Mutating a helical minibinder against a gammaproteobacterial ATP-binding protein

The starting design is a 92-residue helical minibinder that lays its first two helices against an ATP-binding protein from Gammaproteobacteria, possibly a single domain of it. Structures and outcomes here are computed, so every effect on binding is a plausible prediction rather than a measurement.

Target sequence: MKQATRLLRIEFDALPERLQLLRSLLRELAAGAGFTPEQRDAVVLAVNEACANVIQHAYAGRDPGPVVLEAYALEAGLAFELIDWGQGVARGQLRPRPLEQLRPGGLGMHFMQSILDGMEYSPSPEGNRMRMRVYRESGQGR

Starting design: MNFLELRFKFIKEIFEEYMGKDPDKEYYKELEFEIARNIDFLKDLLEMVKKEDDDDDEDDEEKRRRRKRTIKRIKKLIKELKKMLKEVKKKI

Backbone model:
Amino acid sequence: MKQATRLLRIEFDALPERLQLLRSLLRELAAGAGFTPEQRDAVVLAVNEACANVIQHAYAGRDPGPVVLEAYALEAGLAFELIDWGQGVARGQLRPRPLEQLRPGGLGMHFMQSILDGMEYSPSPEGNRMRMRVYRESGQGR
Amino acid sequence: MNFLELRFKFIKEIFEEYMGKDPDKEYYKELEFEIARNIDFLKDLLEMVKKEDDDDDEDDEEKRRRRKRTIKRIKKLIKELKKMLKEVKKKI
Repeated sequence: MKQATRLLRIEFDALPERLQLLRSLLRELAAGAGFTPEQRDAVVLAVNEACANVIQHAYAGRDPGPVVLEAYALEAGLAFELIDWGQGVARGQLRPRPLEQLRPGGLGMHFMQSILDGMEYSPSPEGNRMRMRVYRESGQGR
Repeated sequence: MNFLELRFKFIKEIFEEYMGKDPDKEYYKELEFEIARNIDFLKDLLEMVKKEDDDDDEDDEEKRRRRKRTIKRIKKLIKELKKMLKEVKKKI
């Protein structure tokens, strides 16, 4: 992952209204990176779900805080880093009760895990970072 | 399976489970948010597919049929999600 070329860095407020613009950017990035149309849609969905999780959870109950999305060109695909400075714990994943297992929030994680070839989450007091990678021609699930 | 179909399938399963168990309003508020977001995503995708500035040969009958089928399916998914949204809002 070192020495990847950064394609963009965008900072935005954690507002749901930002997702439409972000999807447009993600489509253009995926198209420029040579993903097939199906892979392009999948990449947009996966990163959209990551952004939606941050928007929904990081600053819940407070004024929207900053979110940073960075995109990087990889030899075989794209990498993304999503950074926020809000609350870093996903509630749905900590309480696996029957209804908790069926919460809509966990659905986004399922798609990210199914689509992405790598995903690492690093919460910290200095900021929360989600790292994501997707390769062209990667298969579903491994 | 198409990820759009998979997303719809999971939302529907959650919806049916919640309607059967009738959990607290917090669960319905979360489901409402997710359904609305899914509709928004699908509307955006629908517009892209309808306006696709594609360099492929427009005379390709199979490609044209596939595009129409995709448009029809997206519209159906939106309609079904709107029905579920209406029912979920009644619980809030």

On binder helix 1, Phe3, Leu6, Arg7 and Phe10 surround a hydrophobic target patch of Leu107, Phe111 and Ile115, and Arg7 pairs with the target's Glu49. On helix 2, Phe41 rests on the target's Arg23, Val44 and Leu45. Binder residues around the turn between these helices meet the target stretch from Leu99 to Gly105. Each variant is made from, and compared with, the best design so far, called the working design.

1. Met48Phe is superior by the score and is carried forward. Both side chains, on helix 2, lie against the target's Arg27, but a flat ring may offer arginine a better surface than flexible methionine. Binder Leu45 also gains contact with the target's Asp41.

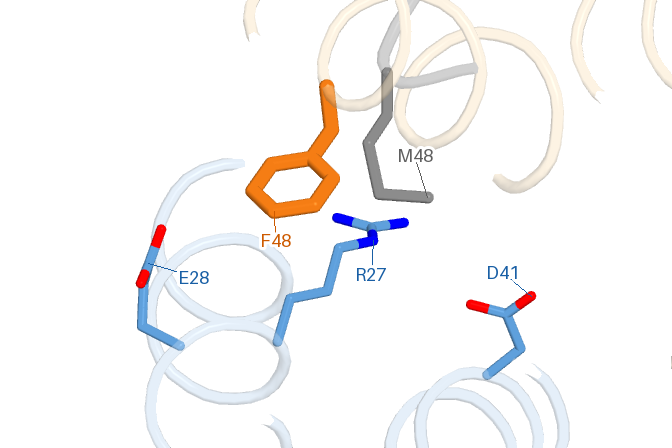
Met48Phe with target Arg27, Glu28 and Asp41; in close-ups the old side chain is gray, the new one orange and target residues blue. Only one of the repeated predictions is pictured each time, with dashes for its possible hydrogen bonds; the description keeps to bonds found in a majority of the models.

2. Glu30Lys is inferior by the score. The helix 2 glutamate forms a salt bridge with the target's Arg103 and a hydrogen bond to its Gly105 backbone. Lysine yields no reliable pose, plausibly because it sets one positive charge against another.

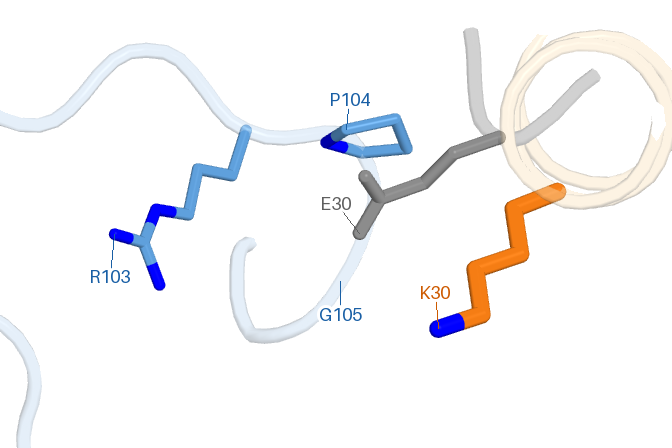
Glu30Lys with target Arg103, Pro104 and Gly105.

3. Phe41Leu also scores as inferior. From the middle of helix 2, phenylalanine spans the target's Arg23, Val44, Leu45 and Asn48, whereas leucine reaches only Arg23 and Leu45. The smaller side chain probably underfills the site.

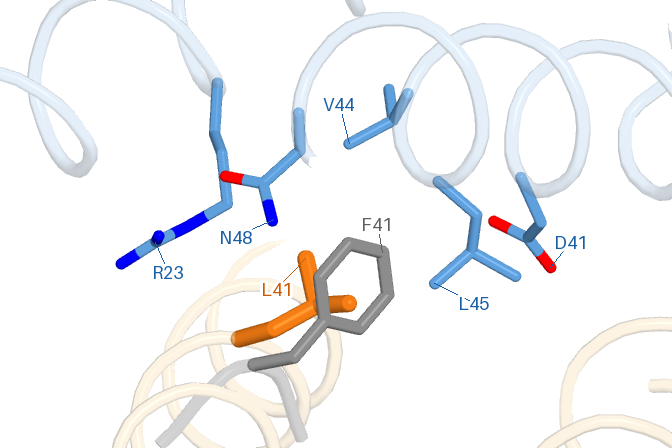
Phe41Leu with target Arg23, Asp41, Val44, Leu45 and Asn48.

4. Leu45Val leaves the score about level and is not kept. The shorter helix 2 side chain still touches the target's Asp41 but lets go of its Arg27, suggesting that this extra reach matters little.

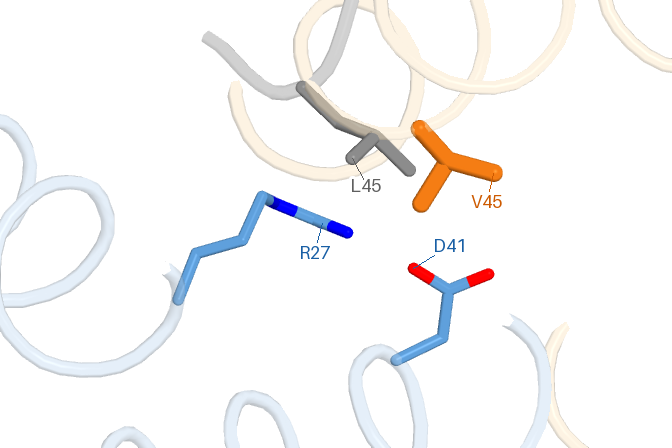
Leu45Val with target Arg27 and Asp41.

5. With Leu31Phe, the variant is inferior by the score. Either residue on helix 2 meets the target's Pro104, but binder Leu6, Ile14 and Phe41 each lose a contact. The bulkier ring may disturb how the helices sit.

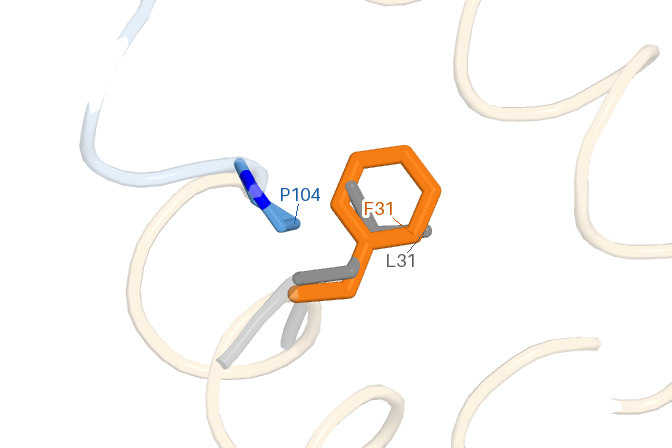
Leu31Phe with target Pro104, the old binder laid onto the new pose.

6. Phe10Gln makes no real difference to the score, so phenylalanine stays. The helix 1 ring covers the target's Leu107, His110 and Phe111, while glutamine touches only Leu107. The contacts do not explain why this loss is tolerated.

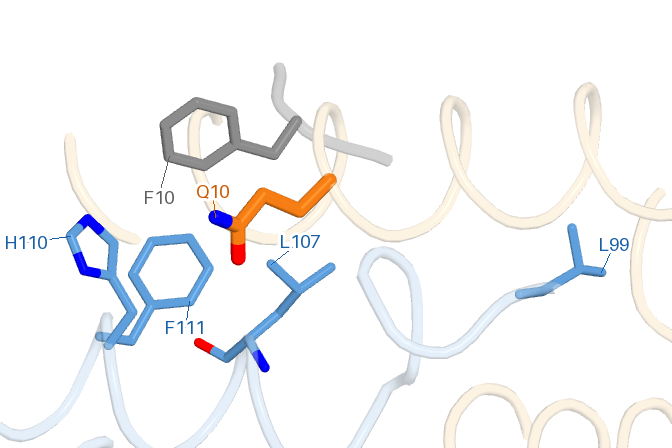
Phe10Gln with target Leu99, Leu107, His110 and Phe111.

7. Phe3His proves superior by the score and joins the working design. At the start of helix 1, histidine keeps the target's Ala42, Phe111 and Ile115 and gives up Ser114. A smaller, more polar ring may suit the edge of the patch, though no new contact accounts for the gain.

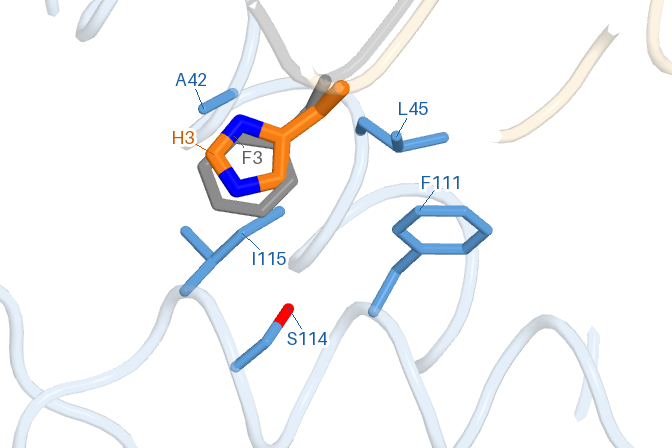
Phe3His with target Ala42, Leu45, Phe111, Ser114 and Ile115.

8. Phe10Asp with Glu30Lys is far inferior by the score, and the model cannot place the binder reliably. A charge replaces the ring against the target's Leu107 and Phe111, and the partner of its Arg103 is reversed. Both could hurt, but aspartate's share is not isolated.

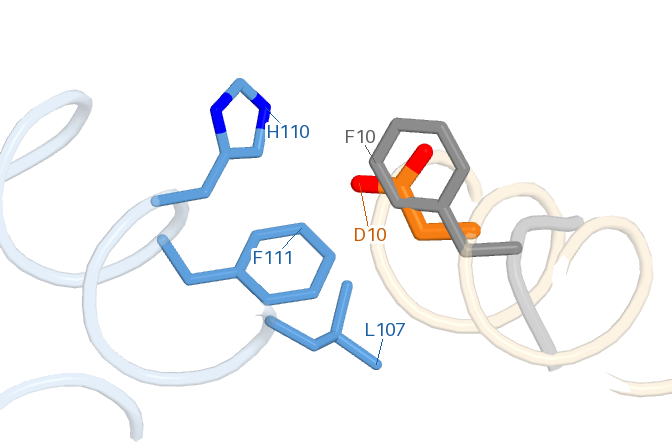
Phe10Asp with target Leu107, His110 and Phe111.

9. Asn2His with Tyr27Glu likewise scores as far inferior, with no dependable pose. Binder Asn2, just before helix 1, has no steady target contact, and Tyr27 on helix 2 only grazes the target's Arg103. Such sparse contacts explain little, and neither mutation can be singled out.

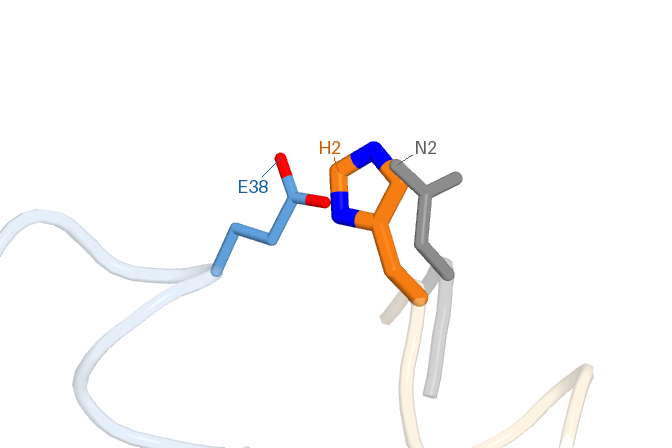
Asn2His with target Glu38, the variant laid onto the earlier design's pose.

10. Ile14Arg is far inferior by the score. Isoleucine on helix 1 nestles against the target's Leu102 and Pro104, while arginine leaves the binder's placement uncertain. A long, charged side chain seems ill suited to that nonpolar contact in the current pose.

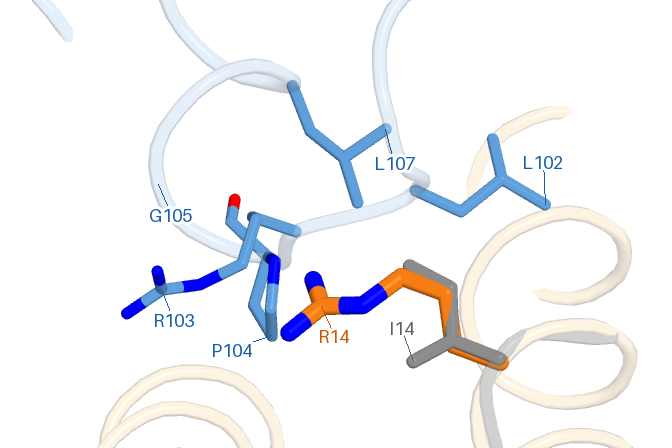
Ile14Arg with target Leu102, Arg103, Pro104, Gly105 and Leu107, the variant laid onto the earlier design's pose.

11. Phe10Gln with Phe48His gives an inferior score. Glutamine only brushes the target's Leu107 and Phe111, which the ring covers. Histidine retains the target's Arg27 but loses its Arg40. Both mutations thin the packing, so either could be responsible.

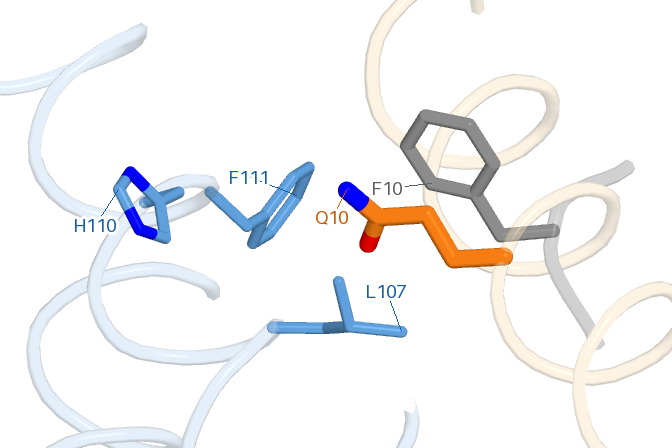
Phe10Gln with target Leu107, His110 and Phe111.

12. Phe10Gln alone is now inferior by the score, again making only glancing contact with the target's Leu107 and Phe111. It could therefore account for variant 11. The same mutation is neutral in variant 6, where binder position 3 is still phenylalanine, so perhaps the patch can spare one phenylalanine but not both.

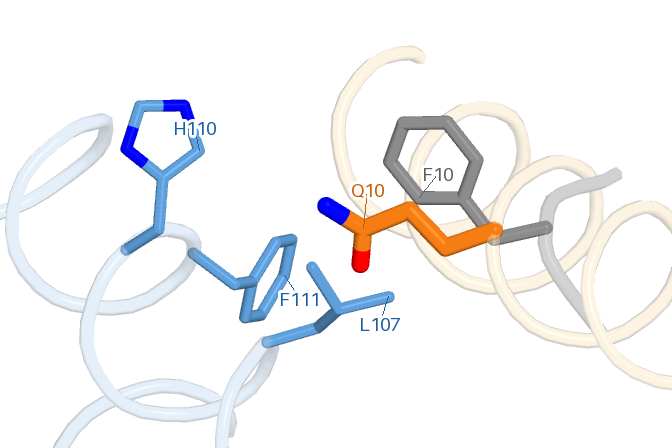
Phe10Gln with target Leu107, His110 and Phe111.

13. Leu6Lys comes out inferior by the score. Lysine still lies on the target's Phe111, but its helix 1 neighbor His3 loses that contact. A charged tip is probably less welcome than leucine beside this hydrophobic patch.

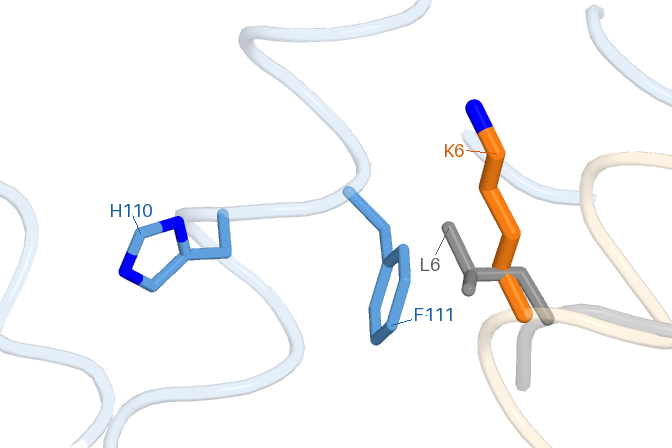
Leu6Lys with target His110 and Phe111.

14. Thr70Lys is superior by the score and is retained. Threonine on helix 3 makes no lasting contact with the target, whereas the longer, positive lysine forms a salt bridge with the target's Asp41. This added pairing is the likely benefit.

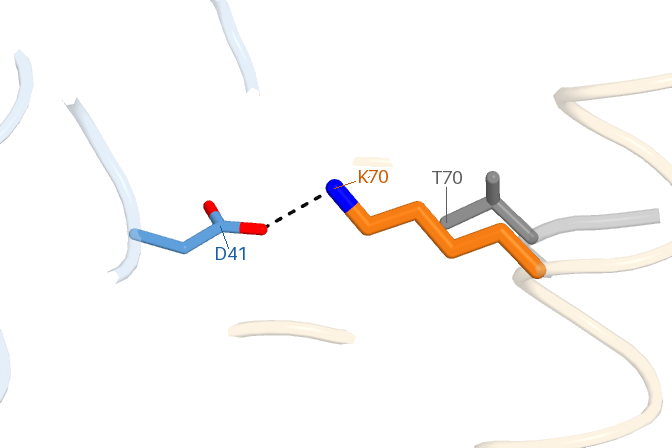
Thr70Lys with target Asp41.

15. Ile14Arg with Arg37Met scores as superior, and both enter the working design. Position 37 on helix 2 trades a salt bridge with the target's Glu49 for nonpolar packing on its Pro16, Leu19 and Ala52. The pose shifts: binder Phe33 gains the target's Ala52 and Ile55, binder Leu31 leaves Pro104, and Arg14 only skims the target's Gly106. Methionine may favor a placement that accommodates the arginine of variant 10, but it is never tested alone, and Lys70 has also arrived since then.

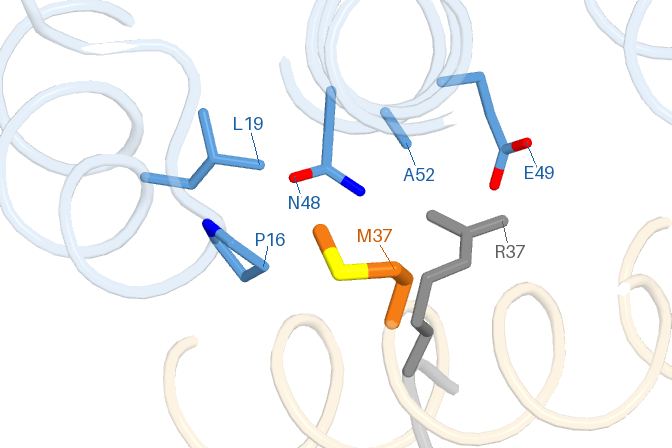
Arg37Met with target Pro16, Leu19, Asn48, Glu49 and Ala52.

16. Glu30Asp scores about the same and is set aside. In the shifted pose, glutamate scarcely reaches the target's Gln56 and His57. Aspartate keeps the charge, hydrogen-bonds to Gln56 and touches the target's Pro104, yet these additions bring no clear predicted advantage.

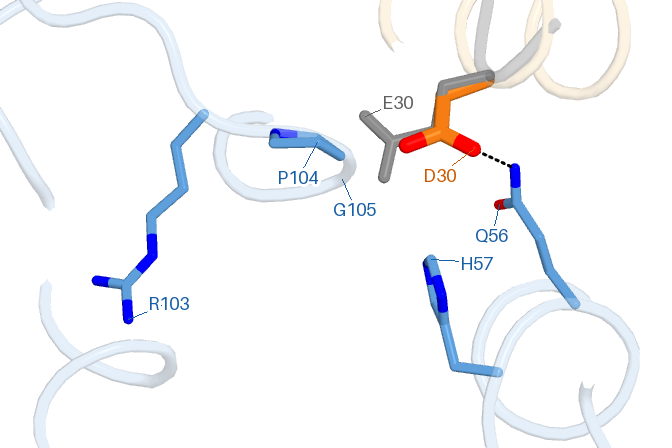
Glu30Asp with target Gln56, His57, Arg103, Pro104 and Gly105.

17. Phe33Arg with Phe41Ala is far inferior by the score and gives no trustworthy pose. Helix 2 loses both the ring on the target's Ala52, Ile55 and Gln56 and the ring on its Arg23, Val44, Leu45 and Asn48. Variant 3 suggests that shrinking Phe41 contributes, but the two effects are not separated.

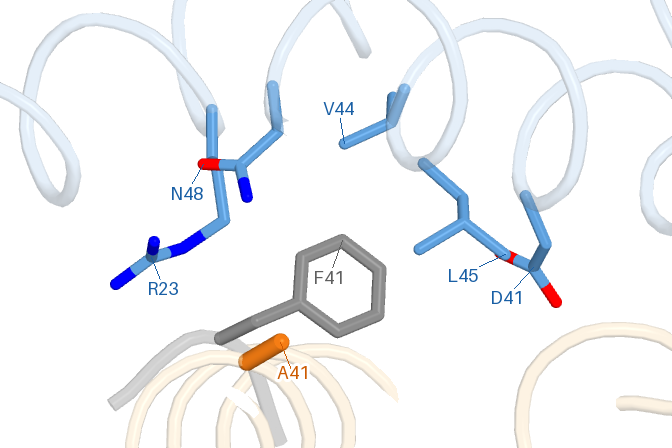
Phe41Ala with target Arg23, Asp41, Val44, Leu45 and Asn48.

The best design overall is variant 15, carrying Phe3His, Ile14Arg, Arg37Met, Met48Phe and Thr70Lys. It is far superior to the starting design by the score, and its interface is predicted with confidence.

Final design: MNHLELRFKFIKERFEEYMGKDPDKEYYKELEFEIAMNIDFLKDLLEFVKKEDDDDDEDDEEKRRRRKRKIKRIKKLIKELKKMLKEVKKKI

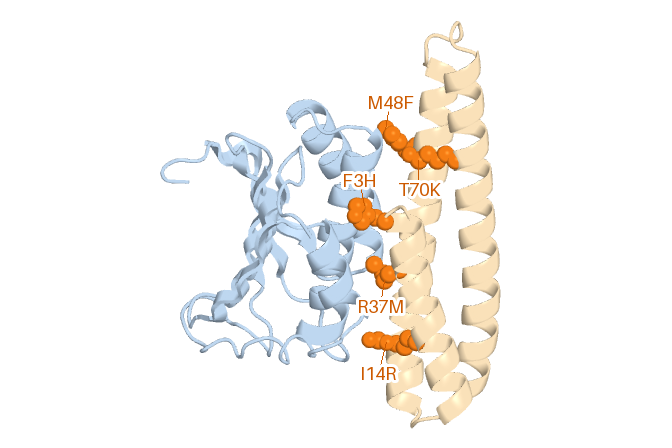
The whole final complex, with the target pale blue, the binder pale orange and side chains that differ from the start as orange spheres.

For this target, the predictions favor two well-covered nonpolar surfaces. Binder helix 1 covers the target's Leu107, Phe111 and Ile115, preferably with leucine at 6, phenylalanine at 10 and histidine at 3. On helix 2, the favored residues are a large ring at 41 over the target's Val44 and Leu45, and phenylalanine at 48 against its Arg27. The best design extends this face with Phe33 and Met37 around the target's Ala52, though neither is tested on its own.

Complementary charges accompany the packing: binder Arg7 pairs with target Glu49, binder Asp44 with target Arg23, and binder Lys70 with target Asp41. Of these, only Lys70 is individually tested.

The predictions argue against shrinking binder position 41 or putting charge on the helix 1 patch. In the earlier pose they also disfavor lysine at 30, extra bulk at 31 and arginine at 14. Because mutations at 10 and 14 fare differently in different settings, each preference is best rechecked whenever neighboring residues or the pose change.